The target is an ABM (antibiotic biosynthesis monooxygenase) domain-containing protein from the fungus Colletotrichum, and the sequence used may be a single domain of it.

Target sequence: MTAQPVTLWCTLHPAKGREDELRQVLLDLAANVHKVESTCLRYEVFEKSGHSTDPSGVVFHLLEQWPAQADLDRHTQREWLVAVRQRFNDGLLAKDELIENVSKMGGFASRS

Starting sequence of the 64-residue minibinder: MSEAEREYFREFLRELEFVARRARELGLDEETARRNLARAARFYAYMYARLFRGSAEGLPPPSI

Predicted complex (target, then binder):
């Protein structure tokens, strides 16, 4: 029996005035994942559209997919991921990050 | 409790002390400082479950 991928949906709210800082942190993080963690299936960063009318302000999301729990465990312990959590501790977030384990219920990713 | 578990717990305690000290040094407000401690606790609980119990069922993932 093949282990099912681990899929995460994440939501981050940057602290007021630190939106560009968090954006860059997330882009740098995604680049590190792409370069170093070749087993990662998906690591995409989104900025929610229309934030000028959103009462929550700027919002970022991540969609992550890992082949197995062990791949996510290794990712969680990376030095550069530890460094990101320290940045969060330095007041980079307006509220706690929300990280949700989700299961695909259907649909398609690409029509090609 | 195994020696590996005791060492992990000591690391957790050191992390809590570091997080609290840094929040004071940076002048973070009380809410942010409390969130920082909660973040450390969630990470510890999740990784403890993974490393020593083999499963973190019911615990939210601790990091992006």
């Amino acid at each position: 029996m093949t282990a099912q991928p681990v899929t995460l949906w994440c939501t981050l709210h940057p602290a007021k005035g630190r939106e560009d800082e968090l954006r860059q942190v997330l882009l740098d993080l995604a680049a590190n994942v792409h370069k170093v963690e070749s087993t990662c299936l998906r690591y995409e960063v989104f900025e929610k559209s229309g934030h000028s009318t959103d009462p929550s302000g700027v919002v970022f999301h991540l969609l992550e997919q890992w082949p197995a729990q062990a791949d996510l465990d290794r990712h969680t312990q990376r030095e550069w991921l530890v460094a990101v959590r320290q940045r969060f501790n330095d007041g980079l977030l307006a509220k706690d990050e929300l990280i949700e384990n989700v299961s695909k219920m259907g649909g398609f990713a690409s029509r090609s | 409790m195994s020696e590996a578990e005791r060492e992990y717990f000591r690391e957790f305690l050191r992390e809590l002390e570091f997080v609290a000290r840094r929040a004071r040094e940076l002048g973070l407000d009380e809410e942010t400082a409390r969130r920082n401690l909660a973040r450390a606790a969630r990470f510890y609980a999740y990784m403890y479950a993974r490393l020593f119990r083999g499963s973190a069922e019911g615990l939210p993932p601790p990091s992006i």

The site combines a hydrophobic pocket, lined by target C10, L12, L29, L62, F88 and I99, with a more polar surface running from Q69 to E97. The binder's C-terminal I64 sits in the pocket, its second helix lies along the polar surface, and R22 and L26 of its first helix meet target D90. All structures here are computed, and the effects on binding are predictions that no experiment has checked. Each variant is built on the best design so far, called the template, and compared with it. Mutated positions always refer to the binder.

The first variant changes V to A at position 19 and P to E at position 60, and is a far poorer predicted binder. In the template, V19 of the first helix only grazes target N89, and P60 of the C-terminal loop only grazes target I99. The variant cannot be placed reliably on the target. Such slight contacts do not explain the loss, though removing a proline may loosen the loop.

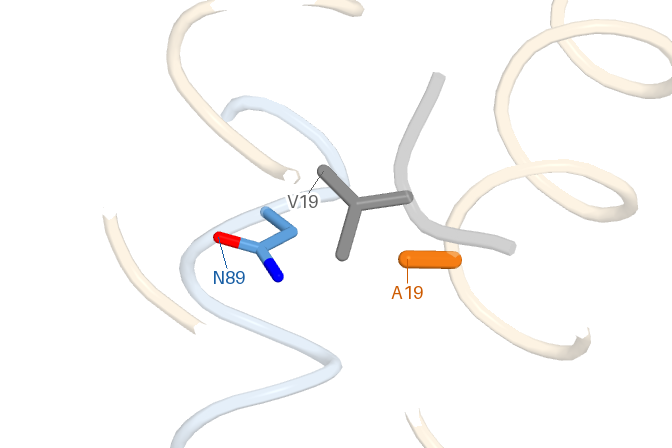
The V to A mutation at position 19 near target N89, with the old side chain in gray, the new one in orange and target residues in blue. These views use one predicted model apiece and draw its polar contacts as dashes; only those that persist from model to model count as bonds in the text.

Changing R to K at position 35 and F to M at position 43 gives a poorer predicted binder. R35, in the second helix, lies against target K95 and D96 and forms a salt bridge with D96, whereas lysine keeps the charge but only brushes D96. M43 retains the phenylalanine's contacts with target T76 and R85. Elsewhere, binder F18, R22 and M47 gain packing, while I64 loses target L12. The weaker contact at position 35 may contribute, but the mutations are not separated.

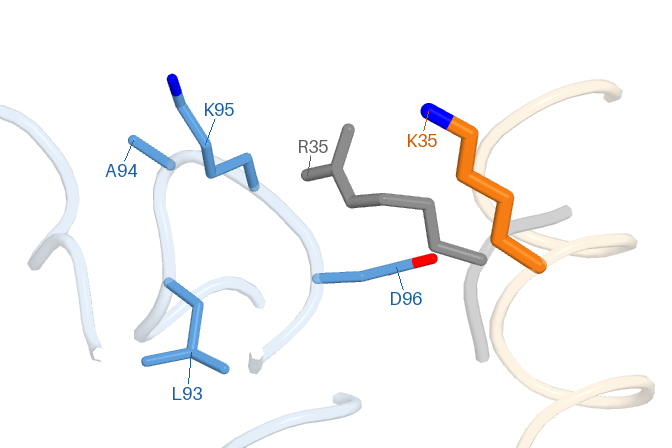
R to K at position 35, beside target K95 and D96.

With N to I at position 36 and S to F at position 63, the design is a much poorer predicted binder. N36 hydrogen-bonds to the backbone of target N89, and S63 to target R85. Neither new side chain can make such a bond, and phenylalanine adds bulk right beside I64. Either change could explain why the model finds no dependable binding arrangement.

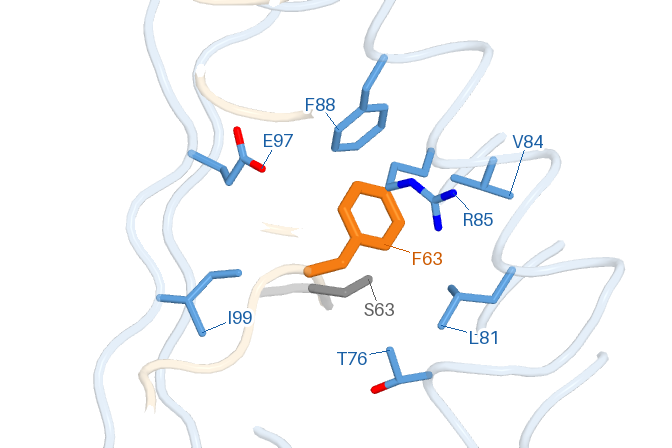
S to F at position 63, with target L81, R85 and F88.

A variant carrying R to F at position 35 and F to I at position 43 is a far poorer predicted binder, and its placement is uncertain. Phenylalanine cannot form the salt bridge to target D96 and is less flexible than arginine. The shorter, branched isoleucine may cover target T76 and R85 less well than the original ring.

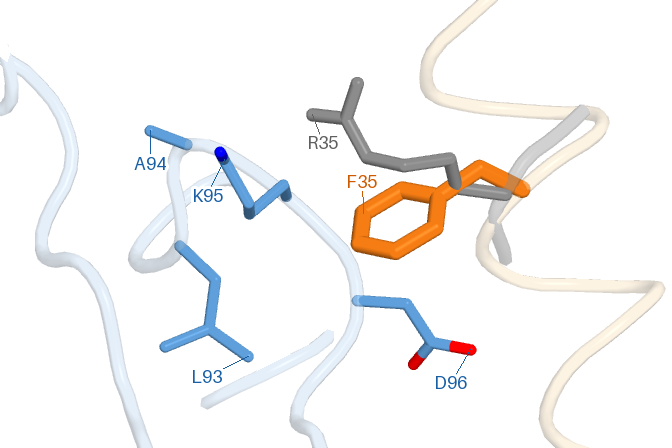
R to F at position 35, with target L93 through D96.

Mutating Y to I at position 46 and P to L at position 61 makes a much poorer predicted binder. Isoleucine lacks the hydroxyl with which Y46 hydrogen-bonds to target Q69. Leucine is hydrophobic but does not restrain the backbone as P61 does against target L8 and I99. No reliable complex emerges to show which matters more.

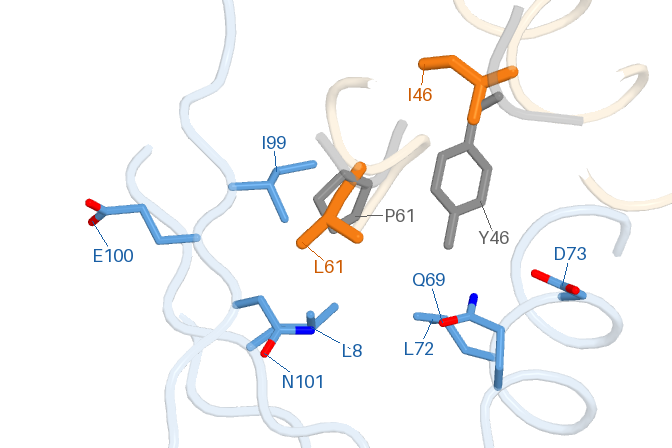
P to L at position 61 and Y to I at position 46, with target L8, Q69 and I99.

The next variant, N to Y at position 36 with I to V at position 64, is a far poorer predicted binder. Y36 rests against target G91 and gives up the asparagine's hydrogen bond and packing with N89. V64 keeps the backbone hydrogen bonds to target Y43 and H75 but no longer reaches L29 or I99, which suggests an underfilled pocket. The first helix gains contacts with target Q86 and N89 while losing its packing against D90.

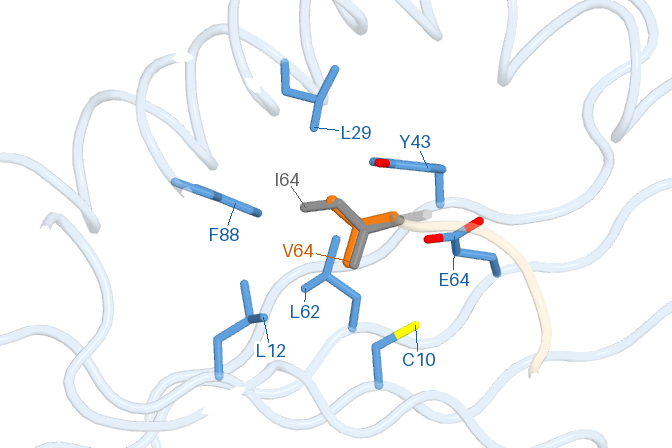
I to V at position 64, among target C10, L12, L29, L62 and F88.

Replacing R with L at position 39 and F with E at position 43 yields a much poorer predicted binder, with no settled placement. R39, in the middle of the second helix, lies against target F88, hydrogen-bonds to N89 and forms salt bridges with D96 and E97. Leucine can make none of those polar interactions. Glutamate, meanwhile, puts a charge where a ring covered target T76 and R85.

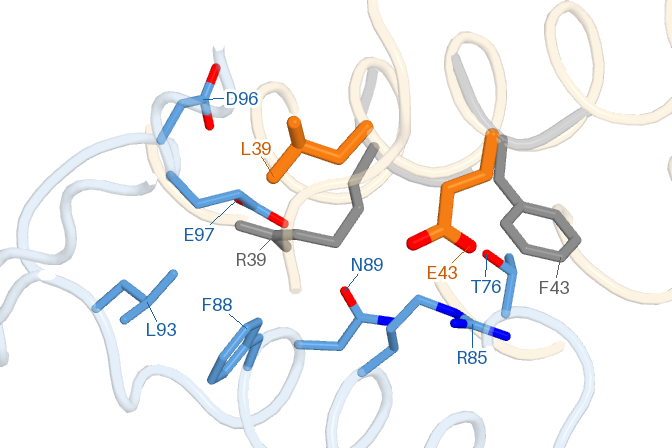
R to L at position 39 and F to E at position 43, overlaid on the template's pose with target T76, R85, D96 and E97.

When N to V at position 36 accompanies R to Y at position 39, the result is a far poorer predicted binder. Both original residues hydrogen-bond to target N89. Valine has no polar group, and tyrosine has no positive charge for target D96 and E97. Loss of this polar network plausibly explains why the complex cannot be modeled with confidence.

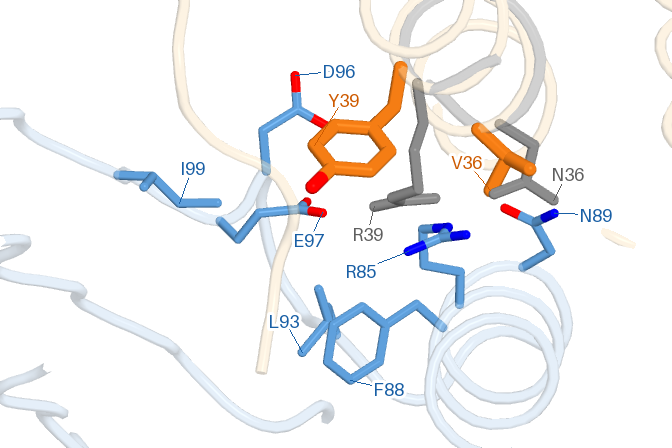
R to Y at position 39 and N to V at position 36, overlaid on the template's pose with target N89, D96 and E97.

Combining R to M at position 35 with P to V at position 62 produces a better predicted binder. M35 loses the salt bridge but preserves the packing against target K95 and D96, which lysine did not. A flexible, uncharged side chain may suit the neighborhood of K95, while binder R39 and R42 still pair with D96. V62, like the proline, touches the target only lightly. Binder P61 gains contact with target N101, and S63 loses packing against R85. Neither mutation can be credited alone, and both enter the template.

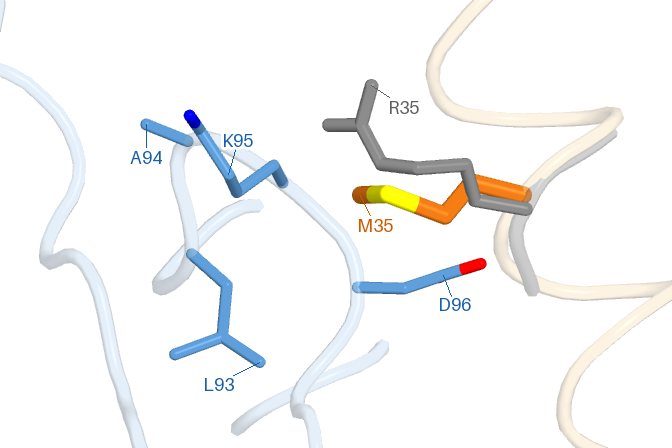
R to M at position 35, beside target K95 and D96.

On this template, R to I at position 39 and V to Y at position 62 make a much poorer predicted binder that lacks a trustworthy placement. Isoleucine removes the arginine's bonds to target N89, D96 and E97. Tyrosine may also be too large where valine just skims target R85 and I99.

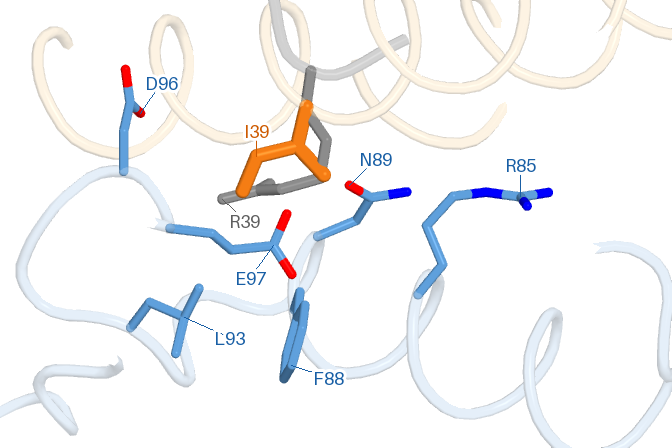
R to I at position 39, with target F88, N89, D96 and E97.

The variant with L to I at position 26 and R to L at position 50 is a better predicted binder. I26 lies against target D90 as the leucine did. L50, late in the second helix, keeps packing against target D73 but gives up the salt bridge to it and the contact with Q69. Binder Y46 now also hydrogen-bonds to D73 and rests against T76, and S63 reaches target L81. Removing the arginine may free D73 for the tyrosine, although the share of each mutation is unknown. Both are carried into the template.

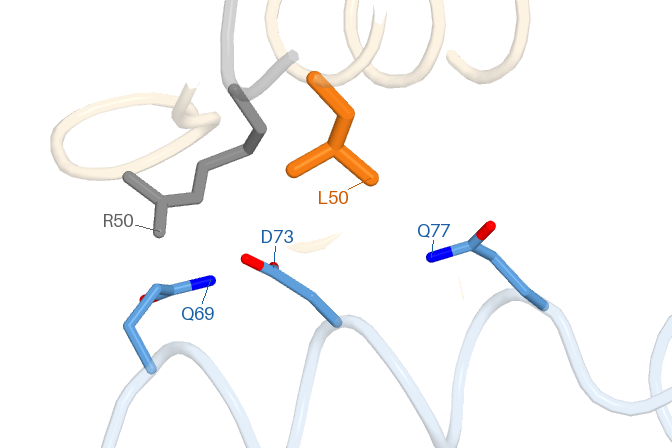
R to L at position 50, with target Q69, D73 and Q77.

Introducing A to G at position 38 and P to E at position 61 gives a far poorer predicted binder, whose position on the target is unresolved. A38 has no consistent contact with the target, but glycine can destabilize a helix. Glutamate replaces a rigid, nonpolar residue with a charged one beside hydrophobic target L8 and I99.

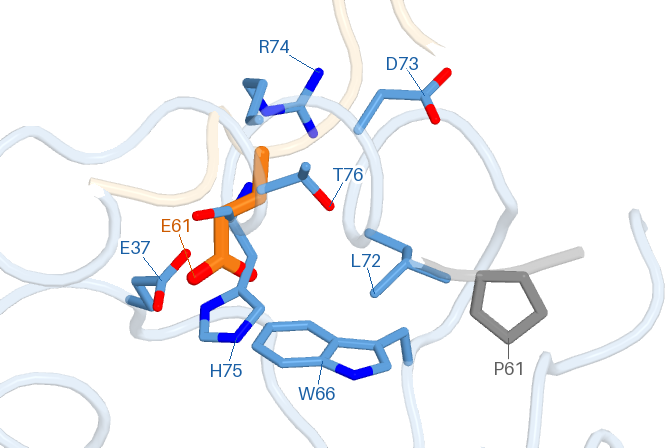
P to E at position 61, overlaid on the template's pose with target W66 and L72 through T76.

With E to D at position 57 and P to K at position 61, the design is a poorer predicted binder. Loop position 57 makes no lasting target contact in either form. K61 keeps target L8 and I99, reaches L72 and hydrogen-bonds to Q69, but binder R39 loses its packing against F88 and S63 loses L81. The local gains may come at the cost of the loop shape that proline holds.

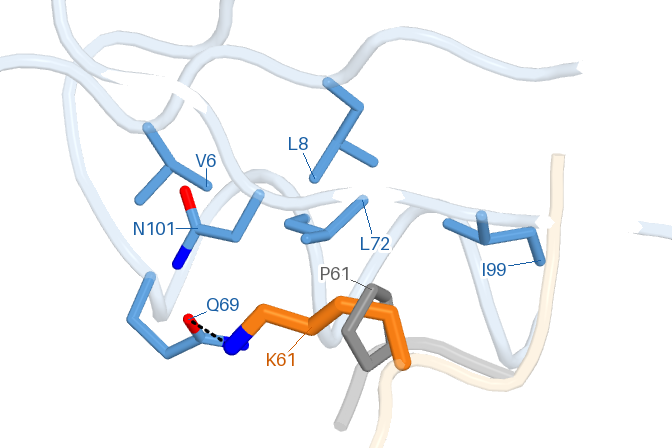
P to K at position 61, with target L8, Q69, L72 and I99.

Pairing E to A at position 11 with P to E at position 61 results in a much poorer predicted binder and no reliable complex. E11, in the first helix, does not consistently touch the target. The more likely cause is therefore the glutamate placed next to target L8 and I99.

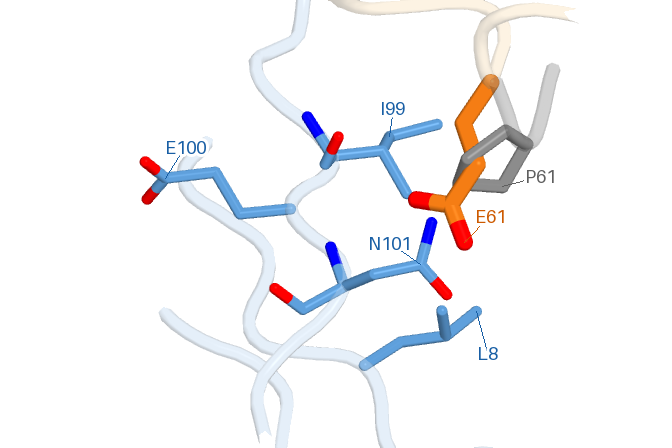
P to E at position 61, overlaid on the template's pose with target L8, I99 and N101.

R to E at position 24, together with P to E at position 61, makes a far poorer predicted binder that cannot be confidently positioned. R24 also has no regular contact with the target. The same outcome with different partner mutations points to E61, although it is never tested alone.

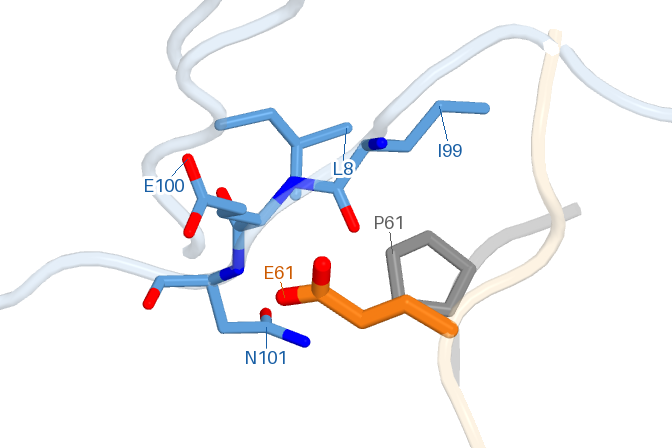
P to E at position 61, superposed on the template's pose beside target L8 and I99 through N101.

A variant with I to K at position 26 and Y to L at position 46 is a much poorer predicted binder. K26 still lies against target D90 but forms no salt bridge with it. L46 loses the hydrogen bonds to target Q69 and D73 and keeps only a glancing contact with T76. The visible losses are thus at position 46, where leucine lacks both the reach and the hydroxyl of tyrosine.

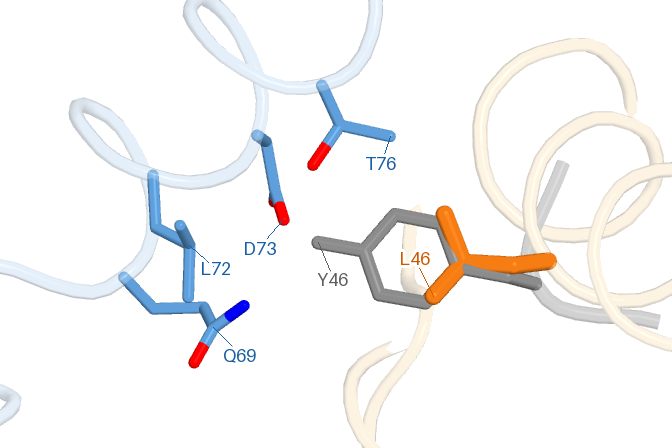
Y to L at position 46, with target Q69, D73 and T76.

Changing R to F at position 39 and P to E at position 61 leaves a far poorer predicted binder, with no credible placement. Phenylalanine might lie against target F88 but cannot replace the arginine's bonds to N89, D96 and E97. Because E61 accompanies equally large losses in other variants, this one says little about position 39 itself.

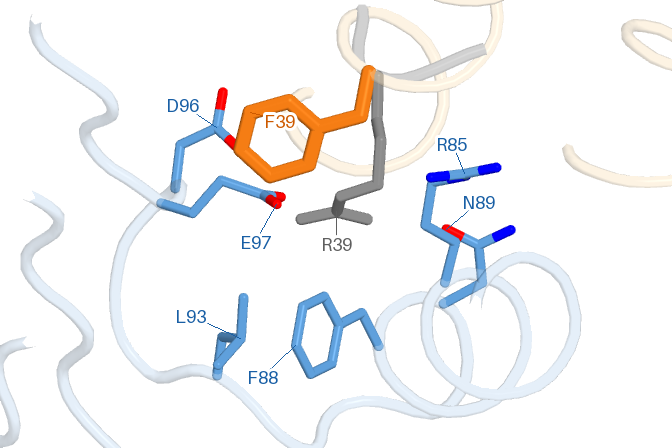
R to F at position 39, overlaid on the template's pose with target F88, N89, D96 and E97.

The combination of V to R at position 19 and Y to M at position 46 is a much poorer predicted binder. R19 turns a marginal contact with target N89 into a hydrogen bond. M46 keeps the packing against target T76 but cannot reproduce the hydrogen bonds to Q69 and D73, and binder S63 loses L81. Alongside the isoleucine and leucine variants, this suggests that hydrophobic contact alone is insufficient at position 46.

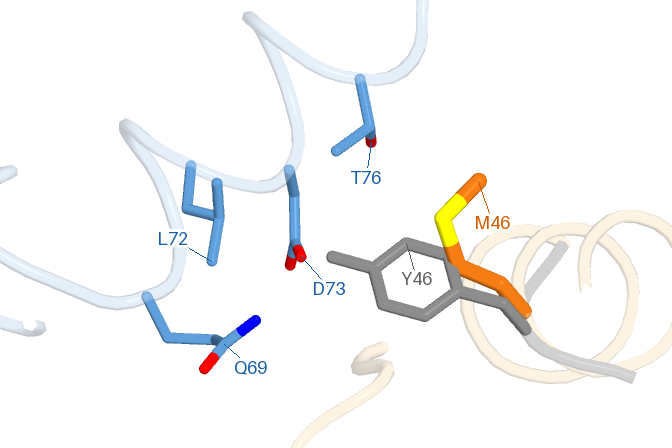
Y to M at position 46, with target Q69, D73 and T76.

Mutating M to I at position 47 and E to Q at position 57 gives a comparable predicted binder. I47 rests against target Q77 as methionine does, position 57 stays out of sustained contact, and binder S63 loses its packing against target L81. Both positions appear to tolerate these similar side chains, and the template is unchanged.

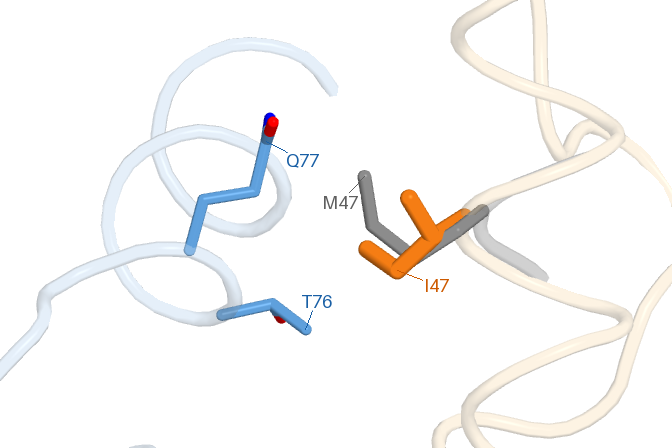
M to I at position 47, with target T76 and Q77.

The best design overall carries L to I at position 26, R to M at position 35, R to L at position 50 and P to V at position 62. It is a far better predicted binder than the starting design, and its interface is modeled with confidence.

Final sequence: MSEAEREYFREFLRELEFVARRAREIGLDEETARMNLARAARFYAYMYALLFRGSAEGLPPVSI

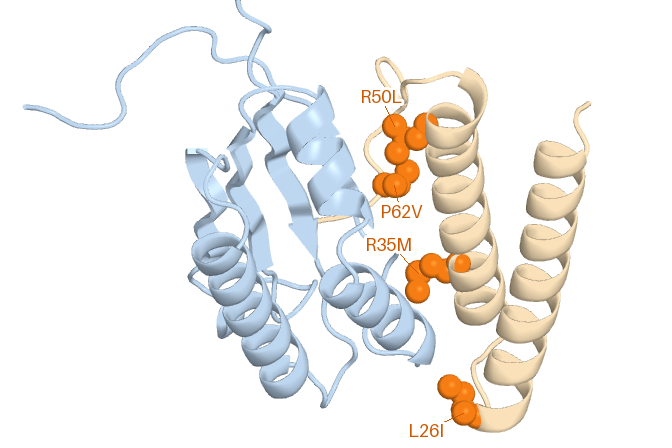
The whole final complex, with the target in pale blue, the binder in pale orange and side chains that differ from the start as orange spheres.

Because the mutations come in pairs, the preferences at single positions are inferences. The predictions favor a C-terminal isoleucine at binder position 64 that fills the pocket around target C10, L29, L62, F88 and I99 while its backbone bonds to Y43 and H75. Leading into it, they favor proline at 61 against target L8 and I99, and a small hydrogen-bonding residue at 63 for R85. Along the second helix they favor asparagine at 36 for target N89, arginine at 39 for N89, D96 and E97, phenylalanine at 43 over T76 and R85, and tyrosine at 46 for Q69 and D73. Binder R22 and R42 pair with target D90 and D96, but are never varied.

At the margins of the site, the predictions favor flexible or aliphatic nonpolar side chains: methionine at 35, isoleucine at 26, leucine at 50, and methionine or isoleucine at 47. The original salt bridges at 35 and 50 appear dispensable. The predictions weigh against removing the charge at 39 or the hydrogen-bonding groups at 36 and 46, shrinking residue 64, placing aromatic bulk at 62 or 63, and replacing P61, especially with glutamate.